Designing a minibinder against a Persephonella DUF86 protein

A lone tryptophan lies among the many arginines of this mostly helical binding site. The target is a DUF86 domain-containing protein from an unclassified Persephonella, possibly just one domain of it, and the binder is a 90-residue miniprotein. Every structure and every statement about binding here comes from computation, with nothing measured in an experiment.

Target sequence: MNTQTIQKRFNQYVDEEERDLQILKEDIKALKQFYPFEPDTIEKFLTDKEYLRILDQITYRFMKFQDTLARLIRYYLLLKGENVENMAVIDMINLAEKLGISINENLWFEMRALRNSLSHEYSNDYGQIAEALNRLIGFVEIFEKIIKEVKK

Starting binder sequence: MPKMVDKVFDDPFDAFQALLNFLMEVAKEYNLTSDEDKLKVEDAVPELLDYLEEQQRNGKGPKFFKNGKYHITGEVYEKALEFFREELGV

Predicted complex (target, then binder):
């Protein structure tokens, strides 16, 4: 693929990430009064239709951001002239880190664990859900930093 | 036709890359190697993955996500070819 085509797809992924992050931030702001989340807060969220809708959008936008992030990083590396064909995601993450992007294996594994914890059904362990959501919110600053760094 | 070897991944993006690489080899066999063709192949894979997730939520289709892992089986490969044919117009 030529450089102009790669740049266009990279720009599309940046735009997608920025939109997803903006929605995620707005939904988190709507729940800010309950932060840091506790087990009884989670029970409230899961039993109130308005809070459940916001919680579902938060988890969806986090997962969507992570899915697009992998593709964004792949295209970032392509723009840097790297051969990403057959490269495992962890190798791409490690290479992006070496190139100055604020991402690493531990953060990627943590995002994957949060995705698995939140994407397949809410458990009855409200403490586990609260802990996952509190950590998810901590990723917003990391996501902002990564977007800023890939755009340089 | 590239080989349809069963694969299992911990990370959904590694499953994505495996399916992408499979369909890129199929595209080469159809002489669909332009930049535009490659972008169409890339677009087919997320649509396939969304389809597999939705089907499994409805109790249908191949069990793509199972026991915390992502499984590429013959059924998944056959669906990948269906999405490829539709996206590439073949």
């Amino acid at each position: 693929m030529n450089t102009q085509t790669i740049q266009k797809r990279f720009n599309q992924y940046v735009d997608e990430e920025e939109r997803d992050l903006q929605i995620l931030k707005e939904d988190i702001k709507a729940l800010k009064q309950f932060y840091p989340f506790e087990p009884d807060t989670i029970e409230k969220f899961l039993t109130d239709k308005e809070y459940l809708r916001i919680l579902d959008q938060i988890t969806y936008r986090f997962m969507k951001f992570q899915d697009t992030l992998a593709r964004l990083i792949r295209y970032y590396l392509l723009l840097k002239g790297e051969n990403v064909e057959n490269m495992a995601v962890i190798d791409m993450i490690n290479l992006a880190e070496k190139l100055g992007i604020s991402i690493n294996e531990n953060l990627w594994f943590e995002m994957r664990a949060l995705r698995n914890s939140l994407s397949h059904e809410y458990s009855n362990d409200y403490g586990q859900i609260a802990e996952a959501l509190n950590r998810l919110i901590g990723f917003v600053e990391i996501f902002e930093k990564i977007i800023k760094e890939v755009k340089k | 036709m590239p080989k349809m070897v069963d694969k299992v991944f911990d990370d959904p993006f590694d499953a994505f890359q495996a399916l992408l690489n499979f369909l890129m080899e199929v595209a080469k066999e159809y002489n669909l190697t332009s930049d535009e063709d490659k972008l169409k192949v890339e677009d087919a894979v997320p649509e396939l993955l969304d389809y597999l997730e939705e089907q499994q939520r409805n109790g249908k289709g191949p069990k793509f996500f199972k026991n915390g892992k992502y499984h590429i089986t013959g059924e998944v490969y056959e669906k990948a070819l269906e999405f490829f044919r539709e996206e590439l117009g073949v």

At the start, binder Asp11 hydrogen bonds to that tryptophan, Trp108, and forms a salt bridge with target Arg112. In the binder's first helix, Phe13 rests against target Ala70, Arg71, Val89 and Met92. Its second helix presents Asp35 to the target's N-terminus, and Glu42 and Asp43 to target Arg9. Each round mutates the baseline, the best design so far, and is compared with it. Mutated positions always belong to the binder.

Round 1 changes Leu20 to Ile, and computed binding goes down sharply. This first-helix leucine only grazes target Arg74, and the variant cannot be placed reliably on the target. So slight a contact does not explain the loss, though branching next to the backbone may disturb the binder's own packing.

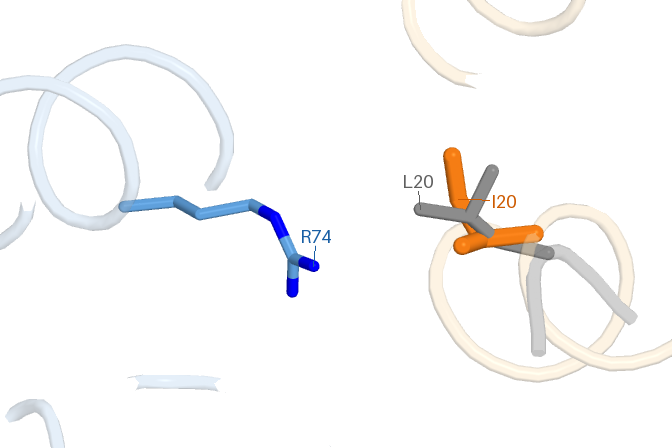
Leu20 to Ile near target Arg74, with the old side chain gray, the new one orange and target residues blue. In every panel, a dashed line is a polar contact in that particular model; the description keeps to bonds found in a majority of the models.

Round 2 combines Asp14 to Ile with Gln17 to Tyr and ranks far lower. In the baseline these first-helix residues hydrogen bond to the target backbone, Asp14 at Val89 and Gln17 at Met87. The variant has no dependable binding mode. Isoleucine cannot make such a bond and tyrosine is much bulkier than glutamine, so either could be responsible.

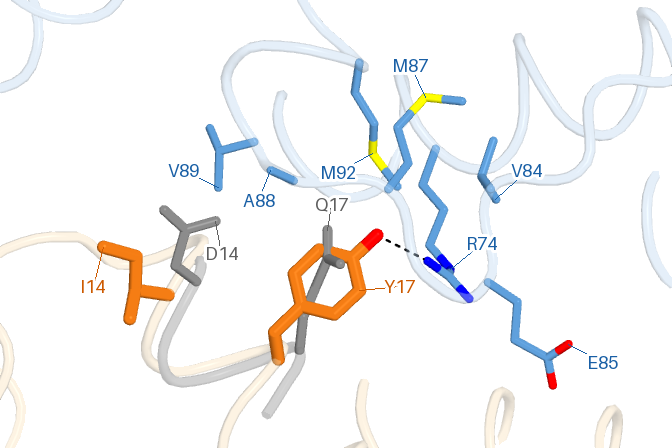
Asp14 to Ile and Gln17 to Tyr, with target Arg74, Met87, Ala88 and Val89.

Round 3 brings Lys38 to Leu and Gly68 to Asp, and predicted affinity is higher. Position 38, in the second helix, brushes target Met1 before and after, while loop position 68 has no consistent contact in either design. Binder Asp35 gains a hydrogen bond to target Thr5. Both mutations make the binder more negative, which may suit an arginine-rich site, but the contacts say little about the cause. Both enter the baseline.

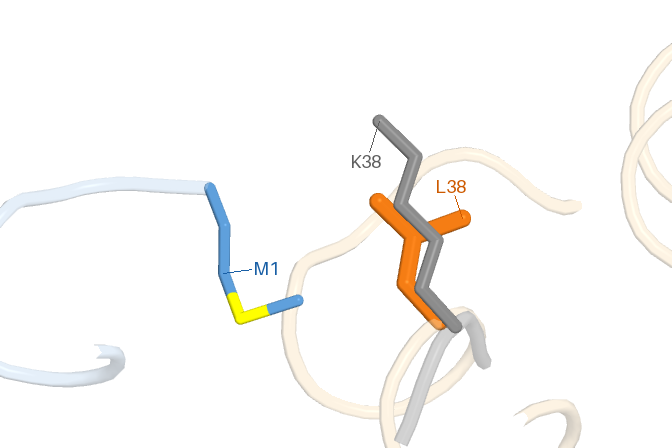
Lys38 to Leu beside target Met1.

In round 4, Glu42 to Asn is predicted to diminish binding greatly. From the second helix, the glutamate forms salt bridges with target Arg9 and Arg74 and hydrogen bonds to target Tyr75. With asparagine, the binder's placement becomes uncertain. A shorter, neutral side chain probably lacks both the reach and the charge for these partners.

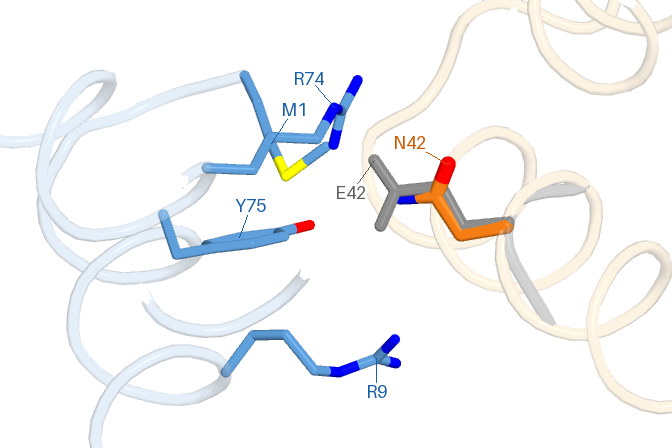
Glu42 to Asn laid onto the earlier pose, with target Arg9, Arg74 and Tyr75.

Round 5 makes Phe13 to Tyr, Gln17 to Phe and Asp43 to Glu, and computed binding drops steeply. In the baseline, Phe13 covers the patch around target Val89, Gln17 now hydrogen bonds to target Arg74 and the Val84 backbone, and Asp43 pairs with target Arg9. No convincing complex emerges. Phenylalanine at 17 gives up hydrogen bonding and glutamate at 43 shifts a charge, but the three effects cannot be separated.

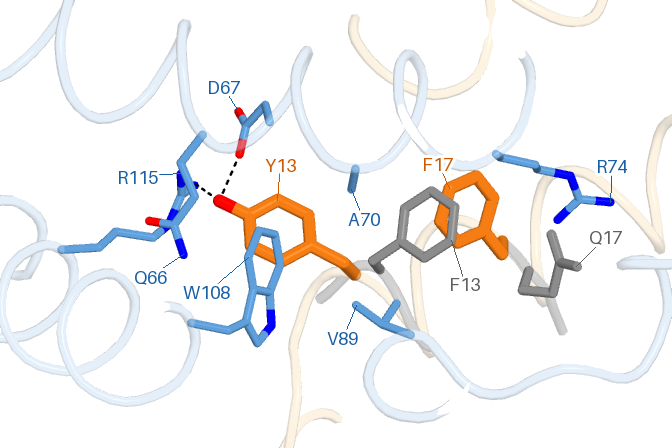
Phe13 to Tyr and Gln17 to Phe, with target Asp67, Ala70, Arg74 and Val89.

With Asp10 to Asn, Asp11 to Glu and Glu42 to Thr, round 6 ranks much lower. Loop residue Asp10 only skims target Arg112, whereas Asp11 engages target Val89, Trp108 and Arg112. The variant finds no trustworthy position. Given round 4, losing the charge at 42 could be enough, although the loop mutations may contribute.

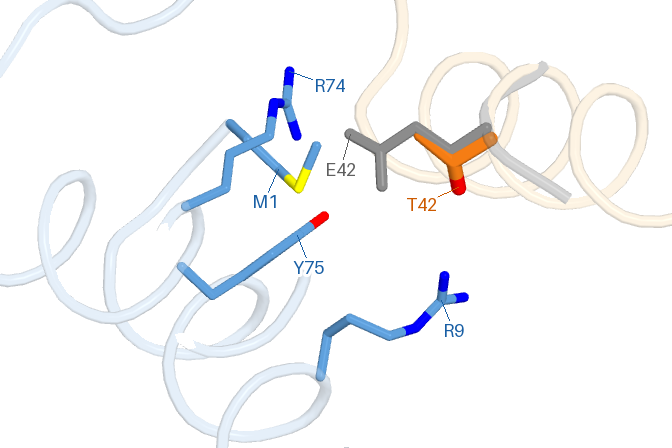
Glu42 to Thr overlaid on the earlier pose, with target Arg9, Arg74 and Tyr75.

Round 7 introduces Pro12 to Thr, Phe13 to Tyr and Glu87 to Lys, and computed binding goes up. Tyr13 keeps the ring's contacts with target Ala70, Val89 and Met92, loses the one with Arg71 and adds a hydrogen bond to Arg74. Thr12 lightly touches target Asp67 as well as Arg115, which the proline already brushed. Position 87, in the third helix, makes no steady contact either way. The new hydrogen bond is a plausible benefit, but credit belongs to the set, and all three are carried forward. Tyrosine alone is thus unlikely to explain round 5.

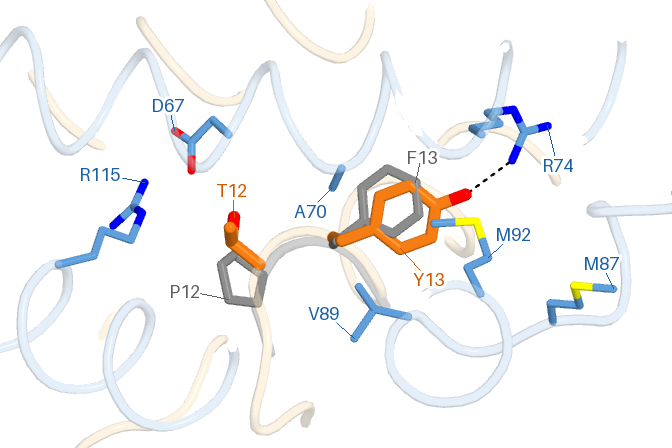
Pro12 to Thr and Phe13 to Tyr, with target Asp67, Ala70, Arg74, Val89, Met92 and Arg115.

Round 8 tries Asp10 to Glu, Asp11 to Glu and Glu42 to Leu, and predicted affinity is far lower. The model cannot settle on a bound arrangement. The loop keeps its charges, though longer side chains may misplace them at target Trp108 and Arg112. Leucine can neither pair with target Arg9 nor hydrogen bond to Tyr75, as Glu42 does. The individual costs remain unresolved.

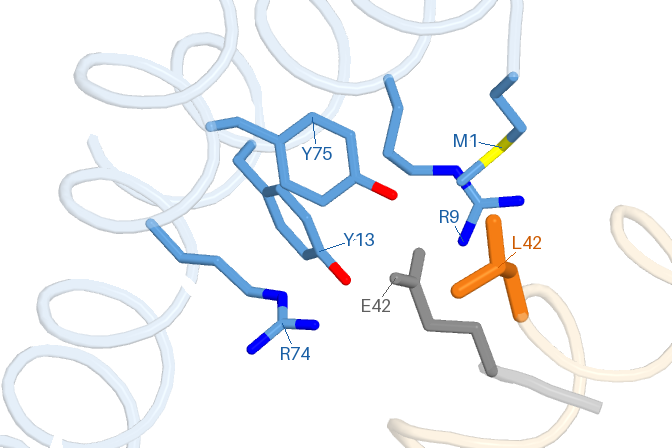
Glu42 to Leu superimposed on the earlier pose, with target Arg9, Tyr13 and Tyr75.

Round 9, Glu53 to Gln, leaves computed binding about level. At this second-helix position, a faint contact with target Arg115 becomes a hydrogen bond. Binder Thr12, Phe16 and Gln17 also gain contacts, while Asp35 loses its hold on target Met1 and Asn2. Gains and losses may cancel, and the baseline keeps glutamate.

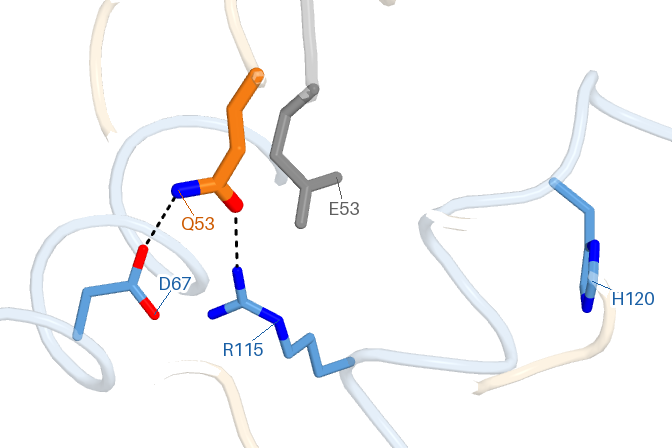
Glu53 to Gln, with target Asp67, Arg115 and His120.

In round 10, Asp35 to Glu ranks far lower. The aspartate lies against target Met1 and hydrogen bonds to Asn2 and Thr5, and its replacement leaves the complex poorly defined. Since the charge is unchanged, the extra methylene probably spoils a close fit at the target's N-terminus.

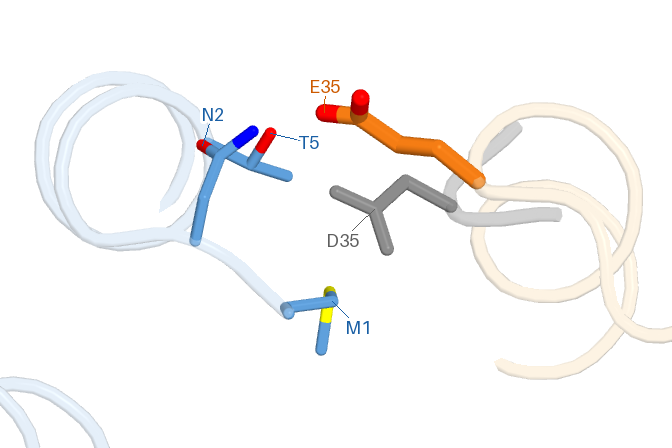
Asp35 to Glu laid onto the earlier pose, with target Met1, Asn2 and Thr5.

Round 11 pairs Asp11 to Arg with Asp35 to Tyr, and is predicted to diminish binding severely. No reliable placement is found. Arginine would put a positive charge where Asp11 pairs with target Arg112, and tyrosine would bring a large ring to the hydrogen bonds at target Asn2 and Thr5. Either could account for the result.

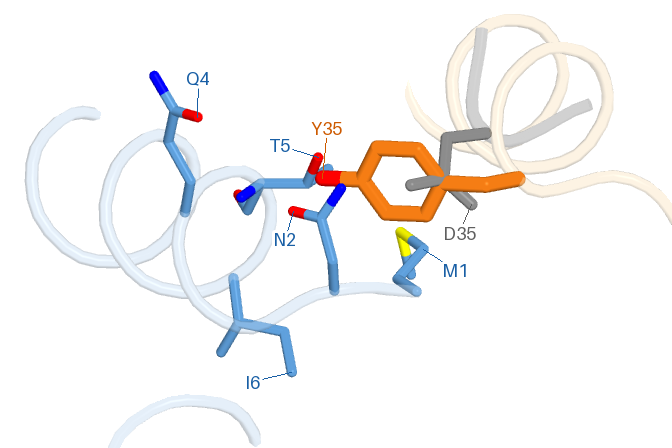
Asp35 to Tyr overlaid on the earlier pose, with target Met1, Asn2, Gln4 and Thr5.

After Gln17 to Leu and Glu53 to Asp in round 12, predicted affinity is essentially unchanged. Position 17 trades its hydrogen bond with target Arg74 for contact with Asn86. Asp53 meets target Met63 but sits near the like charge of Asp67, and binder Asp35 again sheds some contacts. The glutamine's hydrogen bond appears dispensable here, so ring bulk may have mattered more in rounds 2 and 5. Neither mutation is kept.

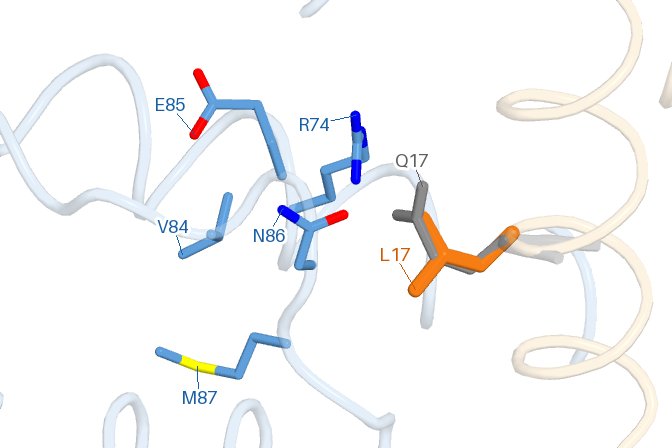
Gln17 to Leu, with target Arg74, Glu85, Asn86 and Met87.

Round 13 makes Thr12 to Val and Asp50 to Ser, and computed binding falls a long way. Thr12 has only glancing contact with target Asp67 and Arg115, and second-helix Asp50 has no stable partner on the target, yet the variant's position is uncertain. Losing a hydroxyl or a negative charge might matter, but the contacts do not explain the size of the drop.

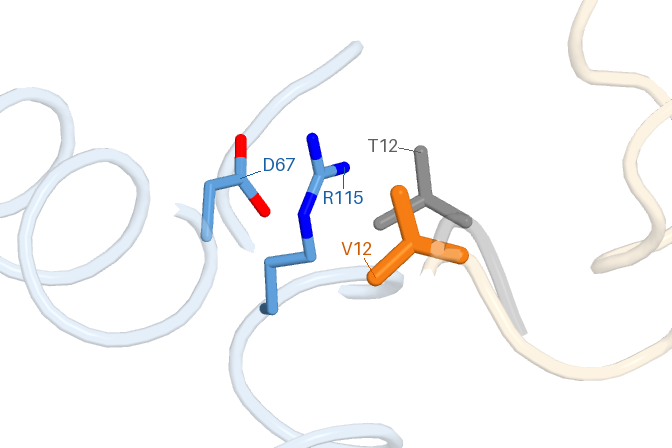
Thr12 to Val superimposed on the earlier pose, with target Asp67 and Arg115.

Glu42 to Tyr, in round 14, gives much lower predicted affinity. Tyrosine can hydrogen bond, but it cannot replace the salt bridge to target Arg9, and no credible complex results. Small polar, aliphatic and aromatic replacements have now all appeared in lower-ranking variants, and their shared lack of negative charge is the simplest inference.

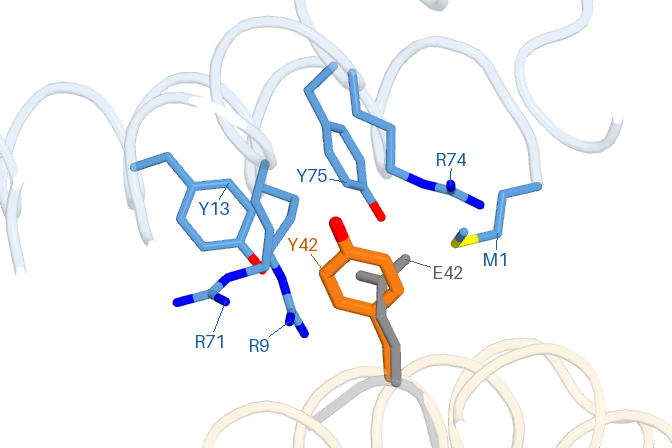
Glu42 to Tyr laid onto the earlier pose, with target Arg9, Tyr13, Arg74 and Tyr75.

Round 15 combines Asp10 to Phe with Tyr13 to Asp, and computed binding goes down heavily. Phe10 loses the light touch on target Arg112. Asp13 still meets target Ala70 and Val89, but gives up Met92 and the hydrogen bond to Arg74, and brings its charge close to Asp67. Lost ring packing and repulsion are likely causes, though position 10 may share the blame.

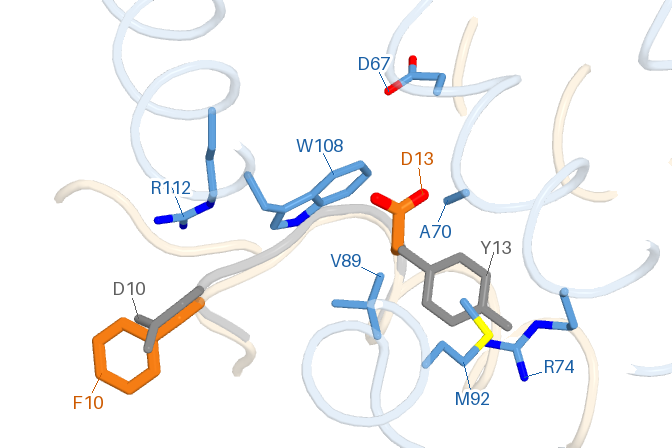
Asp10 to Phe and Tyr13 to Asp, with target Asp67, Ala70, Arg74, Val89, Met92 and Arg112.

Round 16, with Asp11 to Asn, Phe16 to His and Asp35 to Arg, ranks far below the baseline. The variant has no well-defined binding mode. Asparagine cannot keep the salt bridge to target Arg112, histidine offers a smaller, more polar ring where Phe16 leans on target Arg71, and arginine is long and positive for the spot beside target Asn2. Any of these could contribute.

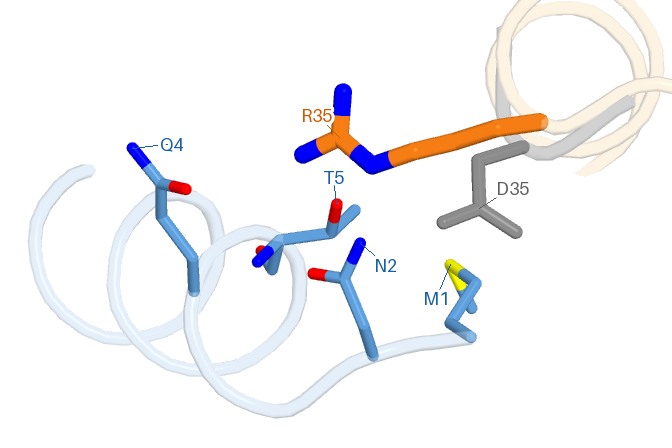
Asp35 to Arg overlaid on the earlier pose, with target Met1, Asn2, Gln4 and Thr5.

In round 17, Pro46 to Ile is predicted to boost binding. Both residues lie against target Arg71 from the second helix. Elsewhere, binder Asp10 settles onto target Arg112, Asp11 shifts its packing from Arg112 to Trp108, and Thr12 gains a hydrogen bond to target Asp67. Isoleucine may cover the arginine's aliphatic stem better, and restoring a backbone NH may steady the helix. The mutation is kept.

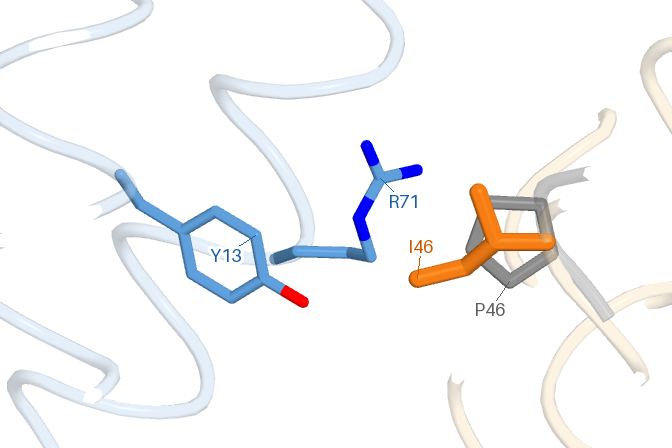
Pro46 to Ile, with target Tyr13 and Arg71.

The round 17 design is the best overall and ranks far higher than the start, with a confidently predicted interface. It carries Pro12 to Thr, Phe13 to Tyr, Lys38 to Leu, Pro46 to Ile, Gly68 to Asp and Glu87 to Lys.

Final binder sequence: MPKMVDKVFDDTYDAFQALLNFLMEVAKEYNLTSDEDLLKVEDAVIELLDYLEEQQRNGKGPKFFKNDKYHITGEVYEKALEFFREKLGV

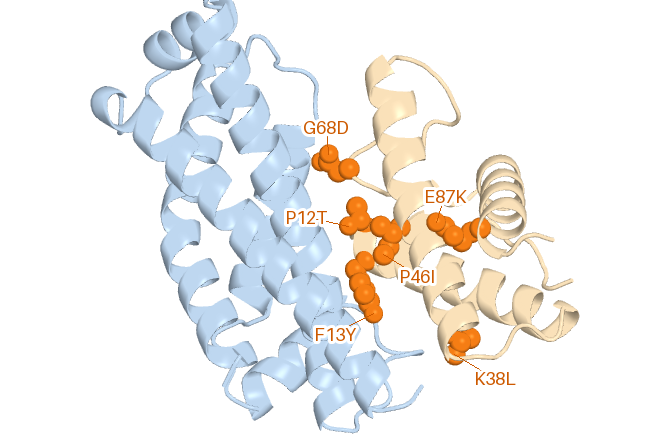
The final complex, with the target pale blue, the binder pale orange and side chains that differ from the start as orange spheres.

The predictions favor a binder with well-placed acids around a hydrophobic center. Single mutations support Glu42, facing target Arg9 and Tyr75, and the short Asp35 at the target's N-terminus. They also favor leucine over isoleucine at 20, and isoleucine over proline at 46, against target Arg71. Combined mutations suggest keeping Asp11 at target Trp108 and Arg112, Asp14 at the Val89 backbone and Asp43 at Arg9. They likewise point to an aromatic ring at 13 over target Ala70, Val89 and Met92, with tyrosine also reaching Arg74, and to Phe16 against Arg71 and Thr12 beside Asp67.

Positions 17 and 53 appear more forgiving, although aromatic rings at 17 occur only in variants that rank far lower. The predictions argue against removing the charge at 42, lengthening or replacing the aspartates at 11 and 35, and putting an acid at 13, close to target Asp67.